The starting design was a 116-residue nanobody (VHH) set against a BrnT family toxin from Alphaproteobacteria.

Target sequence: MIFEWDANKAQINLEKHGVSFELATLIFEDIDRITVKDTRHDYGEERNIILGQVVGRVLVVVTTERDTTQTIRIISARKANKREGRRYDDR

Starting nanobody: QVQLQESGGGLVQPGGSLRLSCAASGDILRFPLMGWYRQSPGKQRELVATISSRGMIVHVYSVKGRFTISRENAKNAWYLQMNSLKPEDTGVYYCHAIDMSVRESWGQGTQVTVSS

Folding the sequences together gives this model.
């Protein structure tokens, strides 16, 4: 898999949420992950909101894929809240 | 605490190849994620590649098709095979690992210089 991200945004995300983007890539190994497409998104890119488990934690990872290169751009990553955790558990 | 040590850096001509090695002081089967980062002069440290404990490989786009990450569990080591090297690949390369408690370990770095 090919990933990219803005290094400054990754550092801000780590400081704010305690989740590194490299750790967030492991969400794609969760075959039970829930993916929701964000249709409110601006032109030129498709955003996905992914709820899945990484090293015993349920995370919410926002990604985009802009073209057919199969490059996944990580926008944000955080721990799931209690409601989101229940949604993952009820899947 | 696991210690990581890089080796295999050096000076190479454009188009050449290098193989970096990261030796761990402990059992790498306990790392969900192992990887390589690099830092070019005047720039931030950036991800190059990772390999998960389940074998998922991640590369950044700039190294696609040129770099290959691998691991050798019996030697507690992982590797970065770098082919078709370009001057923009110049930098200090660091090995990195995340353990089951999501604690990070970093090597001290090895210099890679690609110069004509």
């Amino acid at each position: 898999m090919i990933f990219e991200w803005d290094a400054n945004k990754a550092q801000i995300n780590l400081e704010k949420h305690g989740v590194s983007f490299e750790l967030a890539t492991l969400i794609f190994e969760d075959i039970d992950r829930i993916t929701v497409k964000d249709t409110r998104h601006d032109y030129g890119e498709e955003r996905n909101i992914i709820l899945g488990q990484v090293v015993g934690r349920v995370l919410v990872v926002v990604t985009t894929e802009r073209d057919t290169t199969q490059t996944i751009r990580i926008i944000s990553a955080r721990k799931a809240n209690k409601r989101e955790g229940r949604r993952y558990d009820d899947r | 605490q696991v210690q990581l040590q890089e080796s295999g850096g050096g000076l190479v001509q454009p188009g050449g190849s290098l193989r970096l090695s990261c030796a761990a002081s402990g059992d790498i089967l306990r790392f969900p994620l192992m990887g390589w980062y690099r830092q070019s002069p005047g720039k931030q440290r950036e991800l190059v590649a990772t390999i998960s404990s389940r074998g998922m490989i991640v590369h950044v786009y700039s190294v696609k098709g040129r770099f290959t990450i691998s691991r050798e569990n019996a030697k507690n080591a992982w590797y970065l095979q770098m082919n078709s090297l370009k001057p923009e690949d110049t930098g200090v390369y660091y090995c990195h690992a995340i353990d089951m408690s999501v604690r990070e370990s970093w090597g001290q770095g090895t210099q890679v210089t690609v110069s004509s």

All structures and binding outcomes here were computed, and nothing was measured. Numbering runs sequentially along each chain, not by an antibody scheme.

CDR2 lay along the target's N-terminal strand, with backbone hydrogen bonds from binder I57 to target M1 and from binder H59 to target F3. Binder S52, R54, M56 and V58 faced the neighbouring helix, which carries target E22, T25, L26 and E29. From CDR1, P32 rested on target V55 and L33 on target E22 and L26, while V102 of CDR3 met target R57. In the framework, Y37 hydrogen-bonded to target E22, L47 lay against target W5, and K64 against target I2.

## Candidate 1: positions 56 and 104

The substitutions were M to S at position 56 and E to M at position 104. M56 had spread across target M1, T25, L26 and E29, whereas E104 had no steady partner. Here the pair kept predicted binding about steady, and the parent sequence stayed. S56 hydrogen-bonded to target E29, M104 grazed target E22, and binder M100 settled onto target V55. These gains may have offset the lost methionine packing.

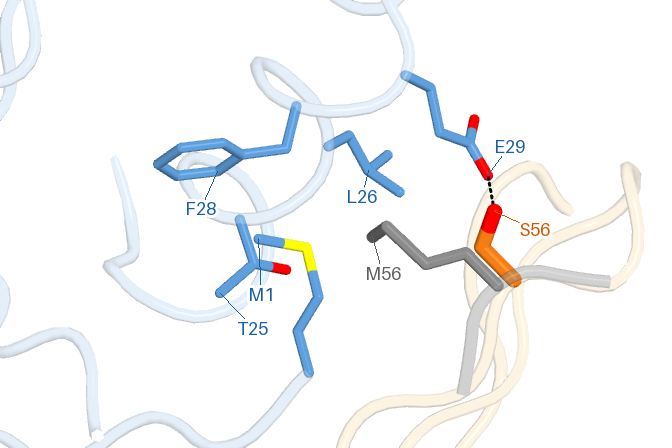
M to S at binder position 56 near target M1, T25, L26 and E29, with the old side chain gray, the new one orange and target residues blue. Here and below, any dashes link polar atoms that lie close in one sampled model; some don't hold up in repeat predictions, and the text doesn't count them.

## Candidate 2: positions 56 and 98

Next came M to H at position 56, again replacing that broad contact, with I to V at position 98, a CDR3 residue that had only brushed target L23. As for these substitutions, the binder ended up with worse predicted binding. H56 hydrogen-bonded to target E29 and V98 still brushed L23, but the backbone bond from binder I57 to target M1 disappeared. Perhaps a rigid ring disturbed the strand pairing where serine had not.

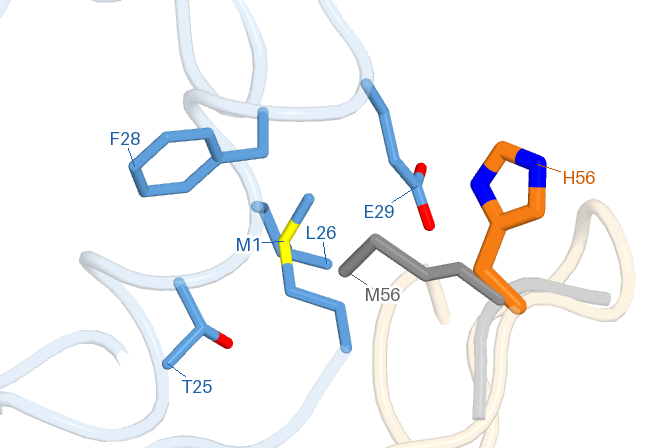
M to H at binder position 56, beside target M1, T25, L26 and E29.

## Candidate 3: positions 52, 54 and 58

This candidate carried S to K at position 52, R to H at position 54 and V to I at position 58. S52 had hydrogen-bonded to target E29, R54 had lain against it, and V58 had touched target F3 and T25. Compared with the parent sequence, the combination produced far looser predicted binding. No reliable complex emerged. Lysine complements glutamate in charge, but may have been too long for the serine's place.

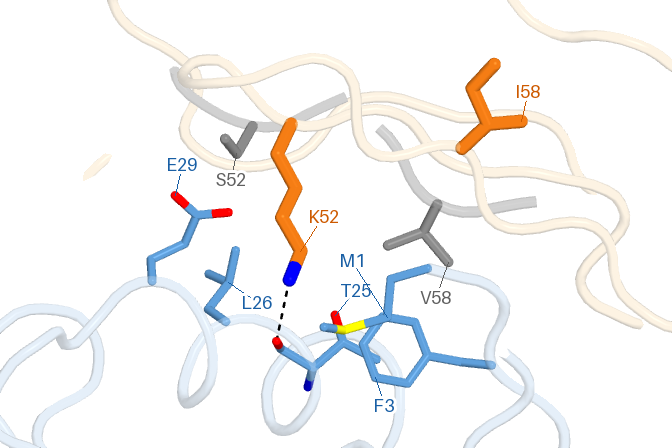
S to K at binder position 52 and V to I at 58, with target F3, T25, L26 and E29.

## Candidate 4: positions 54, 58 and 59

CDR2 received R to W at position 54, V to F at position 58 and H to V at position 59. The old residues had met target E29, target F3 and T25, and the F3 backbone, respectively. Here the substitutions sharply lowered predicted binding. The model could not place the binder with confidence, possibly because the new aromatic rings crowded the interface.

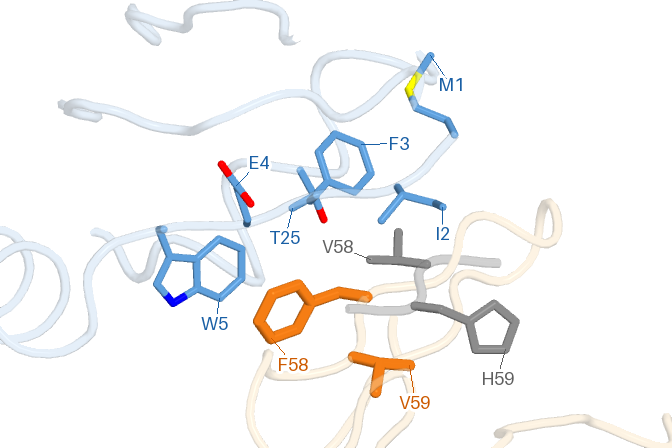
V to F at binder position 58 and H to V at 59, alongside target M1 through W5 and T25.

## Candidate 5: positions 57 and 100

I to V at position 57 was paired with M to Y at position 100. I57 had bonded to target M1 through its backbone, and M100 had grazed target V55. With these, the binder was predicted to bind about as well as before, and neither was kept. V57 preserved the bond, as expected of a main-chain interaction. Y100 rested more fully on V55 without evident benefit.

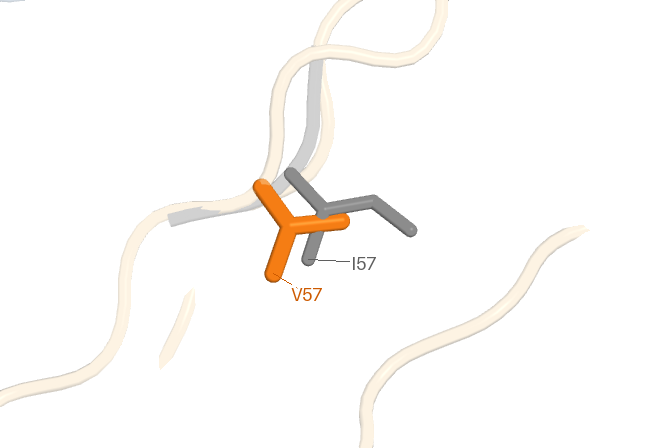
I to V at binder position 57, with no target residue near enough to draw.

## Candidate 6: positions 52, 58 and 102

The substitutions were S to L at position 52, V to H at position 58 and V to T at position 102, where the parent sequence touched target E29, F3 and T25, and R57, respectively. Against that sequence, they produced much looser predicted binding. The pose became uncertain. Leucine cannot reproduce serine's side-chain hydrogen bond, and histidine may have been too bulky at 58.

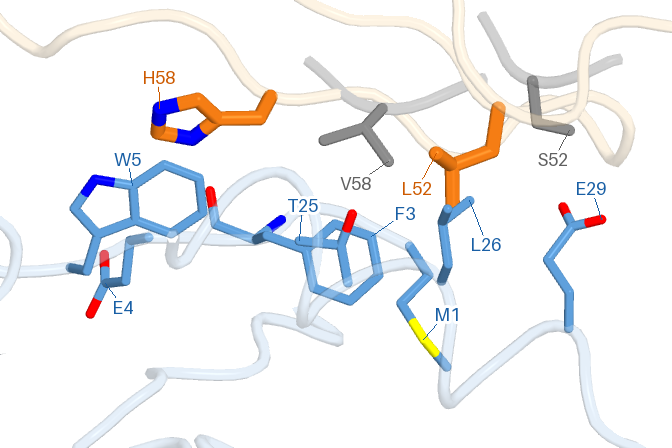
V to H at binder position 58 and S to L at 52, facing target F3, T25, L26 and E29.

## Candidate 7: positions 34 and 104

M to L at position 34 in CDR1 came with E to T at position 104 in CDR3. Neither old residue had held a steady contact with the target. Here the pair raised predicted binding, and the candidate became the parent sequence.

The new residues made no lasting contact either. Elsewhere, binder Q44 gained a hydrogen bond to the backbone of target N8, M100 settled on target V55 and V102 reached target L23, while M56 left target T25. The effect was presumably indirect, and the contacts do not reveal its origin.

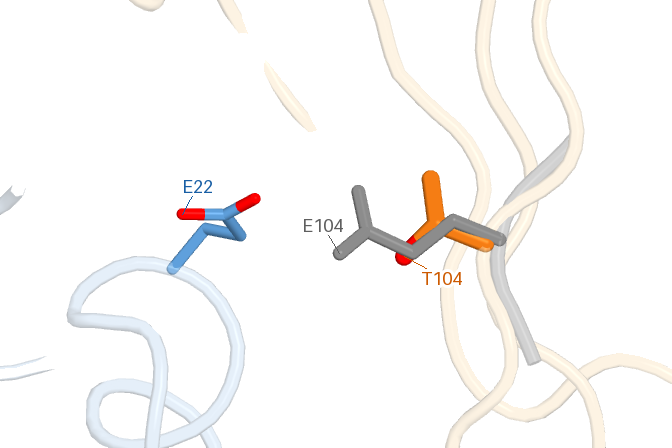
E to T at binder position 104, with target E22.

## Candidate 8: positions 54 and 102

This candidate had R to N at position 54, which had lain against target E29, and V to Q at position 102, which had sat on target L23 and R57. The binder ended up with weaker predicted binding. N54 hydrogen-bonded to E29, and Q102 to R57 while still touching L23, but binder Q44 lost its bond to target N8 and binder L47 left target E22. The new bonds perhaps failed to repay those losses and the removal of a positive charge beside E29.

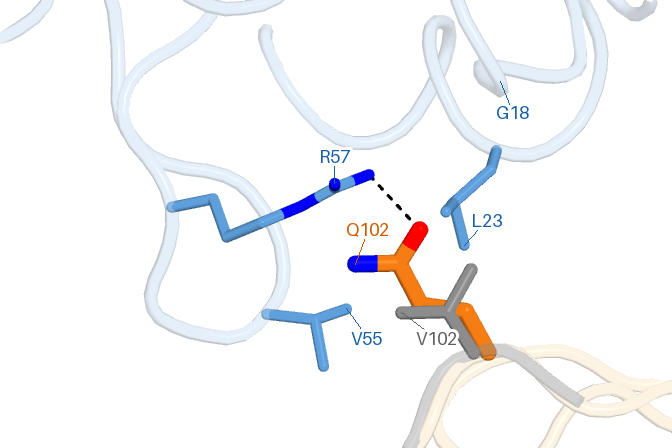
V to Q at binder position 102, near target L23, V55 and R57.

## Candidate 9: positions 29, 32 and 58

CDR1 took L to S at position 29 and P to V at position 32, and CDR2 took V to S at position 58. L29 had no steady partner, P32 lay on target V55, and V58 on target F3. Compared with the parent sequence, the set produced tighter predicted binding, and all of it was carried forward.

S29 stayed clear of the target, V32 and S58 kept their predecessors' partners, and binder H59 gained packing on target I2, though L47 left target E22. A smaller residue at 58 may have let the strands settle together, but the CDR1 substitutions could equally have contributed.

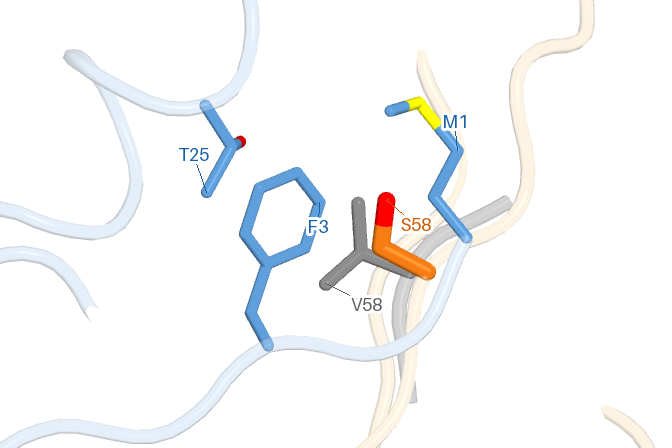
V to S at binder position 58, beside target M1, F3 and T25.

## Candidate 10: positions 32 and 101

V to G at position 32 accompanied S to R at position 101. V32 had rested on target V55, and S101 had brushed target R57. Here the substitutions greatly lowered predicted binding. G32 only grazed target L26, R101 found no steady partner, and binder Q44 and V102 came away from target A7 and R57, respectively. Losing the hydrophobic cover on V55 plausibly mattered, as might placing one arginine near another.

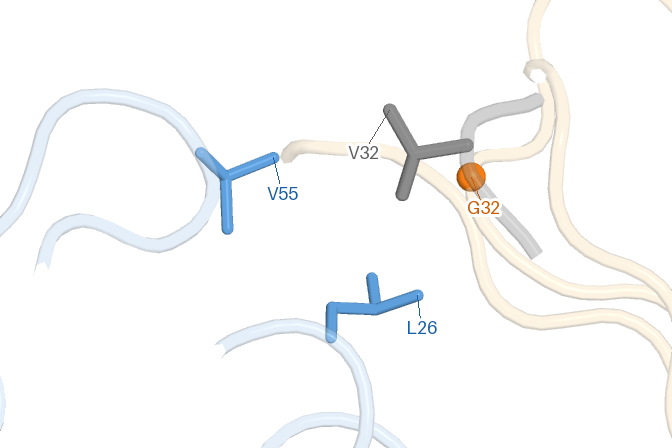
V to G at binder position 32, with target L26 and V55.

## Candidate 11: positions 53 and 102

The substitutions were S to R at position 53, which had no steady contact, and V to Y at position 102, which had touched target L23 and R57. As for this pair, the binder ended up with better predicted binding and became the new parent sequence.

Y102 spanned target L23, V55 and R57 and hydrogen-bonded to the backbone of target V54, while binder I98 gained packing on target E22. Tyrosine seemed suited to this patch, offering a broad ring for nonpolar surfaces and a hydroxyl for the backbone. R53 made no steady contact, although its charge might have helped near the acidic helix.

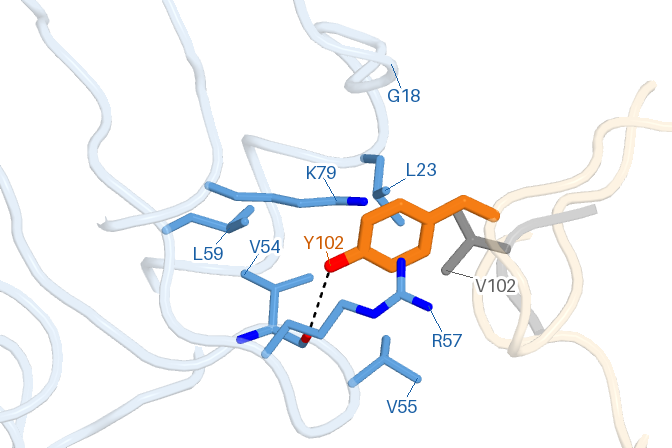
V to Y at binder position 102, among target L23, V54, V55 and R57.

## Candidate 12: positions 52, 54 and 59

This candidate combined S to K at position 52, R to Y at position 54 and H to F at position 59. S52 and R54 had engaged target E29, and H59 had paired with the backbone of target M1 and F3 while touching I2. Relative to the parent sequence, it produced far looser predicted binding. No dependable pose was found. Phenylalanine can make the same backbone bonds, so suspicion fell more on the residues facing E29.

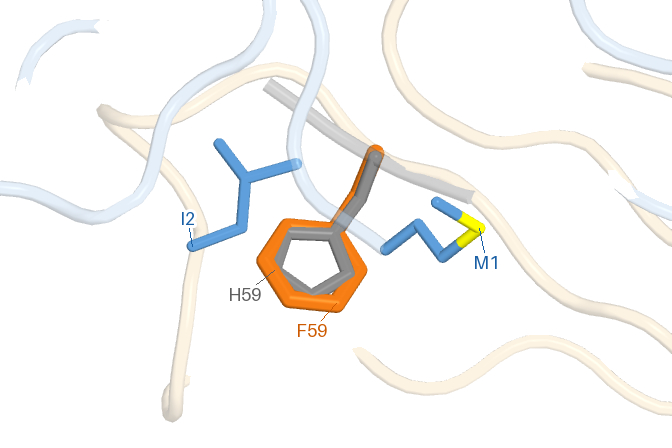
H to F at binder position 59, overlaid on the earlier design's pose beside target M1 and I2.

## Candidate 13: positions 52, 55 and 100

S to K at position 52 returned, with G to K at position 55 and M to W at position 100. S52 had bonded to target E29, G55 had grazed it, and M100 had lain on target V55. Here predicted binding fell steeply. The binder had no convincing placement, suggesting that extra positive charge near E29 was not sufficient. Losing glycine may also have strained the CDR2 turn.

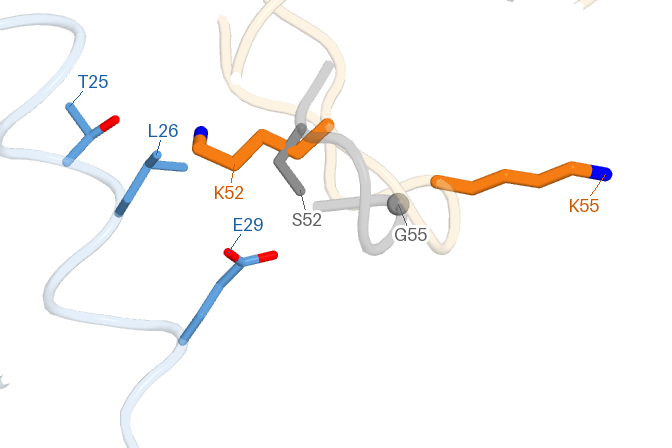
S to K at binder position 52 and G to K at 55, overlaid on the earlier design's pose near target T25, L26 and E29.

## Candidate 14: positions 52 and 54

S to F at position 52 and R to A at position 54 replaced both the hydroxyl and the positive charge beside target E29. The binder ended up with much worse predicted binding. Its pose was unresolved, plausibly because neither new side chain could offer the carboxylate a polar partner.

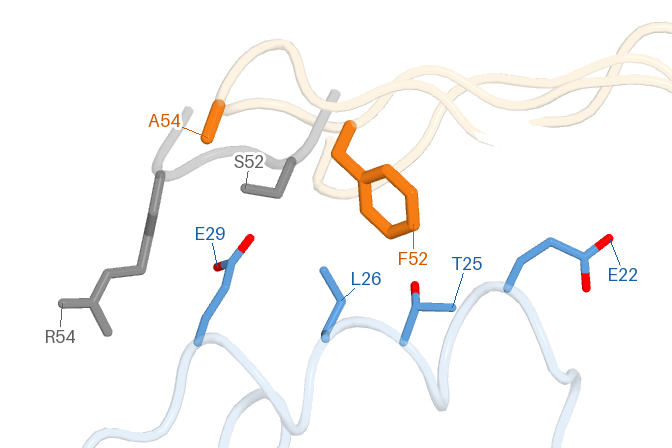
S to F at binder position 52 and R to A at 54, facing target E22, T25, L26 and E29.

## Candidate 15: positions 52 and 54 again

The same partners of target E29 became S to D at position 52 and R to K at position 54. Compared with the parent sequence, this produced far looser predicted binding. Again the model gave no trustworthy complex. Lysine preserved the charge at 54, so repulsion between binder D52 and target E29 was the likelier cause.

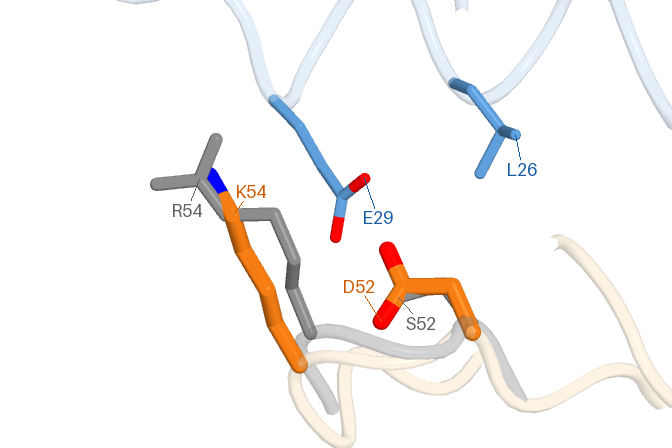
S to D at binder position 52 and R to K at 54, overlaid on the earlier design's pose by target L26 and E29.

## Candidate 16: positions 54 and 58

R to T at position 54 came with S to E at position 58, replacing residues that had rested on target E29 and F3, respectively. Here the pair markedly lowered predicted binding. T54 only skimmed E29, and although E58 still touched F3, binder M56 left target T25 and L26 and binder I57 lost its backbone bond to target M1. Binder Y102 gained target V19 and L59, and L47 regained target E22, apparently without compensating. A larger, acidic residue at 58 may have pried CDR2 away.

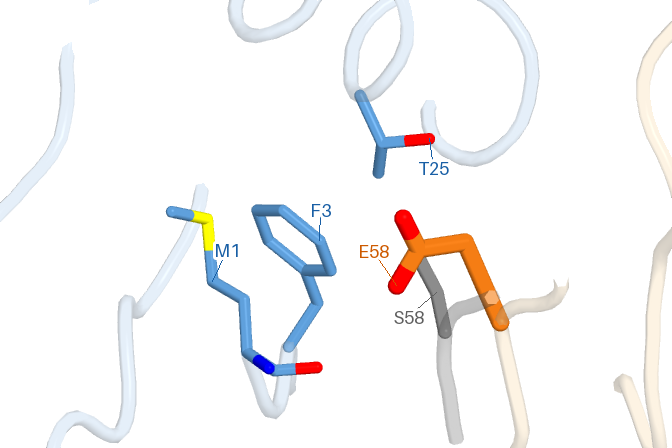
S to E at binder position 58, next to target M1, F3 and T25.

## Candidate 17: positions 58 and 102

The substitutions were S to T at position 58, against target F3, and Y to A at position 102, where the ring had covered target L23, V55 and R57. With these, the binder ended up with worse predicted binding. T58 kept F3, but A102 barely reached L23 and R57, and the bond to target V54 vanished. Binder Y37, M56 and M100 also lost packing on target E22, T25 and V55, respectively. Removing the ring was the more obvious explanation.

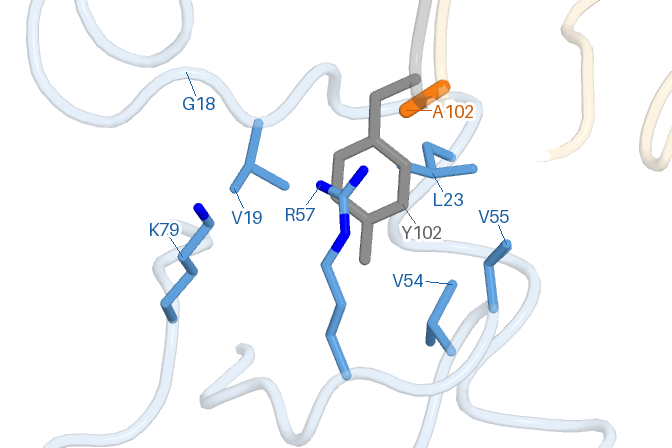
Y to A at binder position 102, near target L23, V54, V55 and R57.

## Candidate 18: positions 52, 54 and 102

This candidate carried S to K at position 52, R to F at position 54 and Y to H at position 102. The first two old residues had met target E29, and the tyrosine had met target L23, V54, V55 and R57. Set against the parent sequence, the combination produced much looser predicted binding. No credible pose remained, as in every other candidate that replaced S52, so the histidine could not be judged separately.

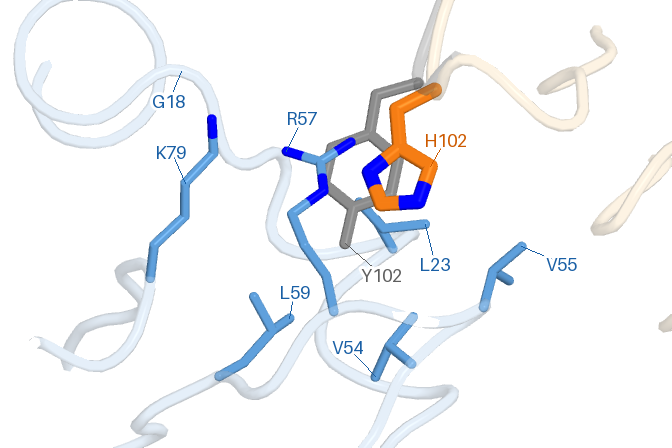
Y to H at binder position 102, surrounded by target L23, V54, V55 and R57.

## The resulting design and what the target asked for

The best design was candidate 11, which also held the substitutions of candidates 7 and 9. Its modelled interface was confident, and its predicted binding was far better than that of the start.

Final nanobody: QVQLQESGGGLVQPGGSLRLSCAASGDISRFVLLGWYRQSPGKQRELVATISRRGMISHVYSVKGRFTISRENAKNAWYLQMNSLKPEDTGVYYCHAIDMSYRTSWGQGTQVTVSS

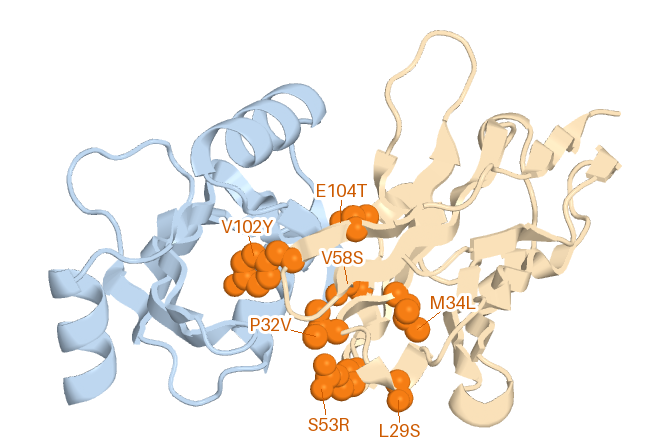
The whole final complex, with the target pale blue, the binder pale orange and side chains that differ from the start as orange spheres.

Substitutions always came in groups, so the preferences at single positions were inferences. The predictions favored a CDR2 backbone paired with target M1 and F3 through binder positions 57 and 59, with a small residue at 58, serine in the best design. At target E29 they favored the small hydroxyl of binder S52 with R54 alongside, and every candidate that replaced either fared worse. Position 56 was less clear, since methionine covered the helix but serine was tolerated.

On the other side of the site, the predictions favored tyrosine at binder position 102 across target L23, V55 and R57, with hydrophobic residues at 32 and 100 covering V55. Binder Y37 and H96 supplied hydrogen bonds to target E22, and Q44 to target N8, though these positions were never varied. The predictions argued against larger or charged residues at 52, bulky or acidic ones at 58, and stripping the side chain back at 32 or 102.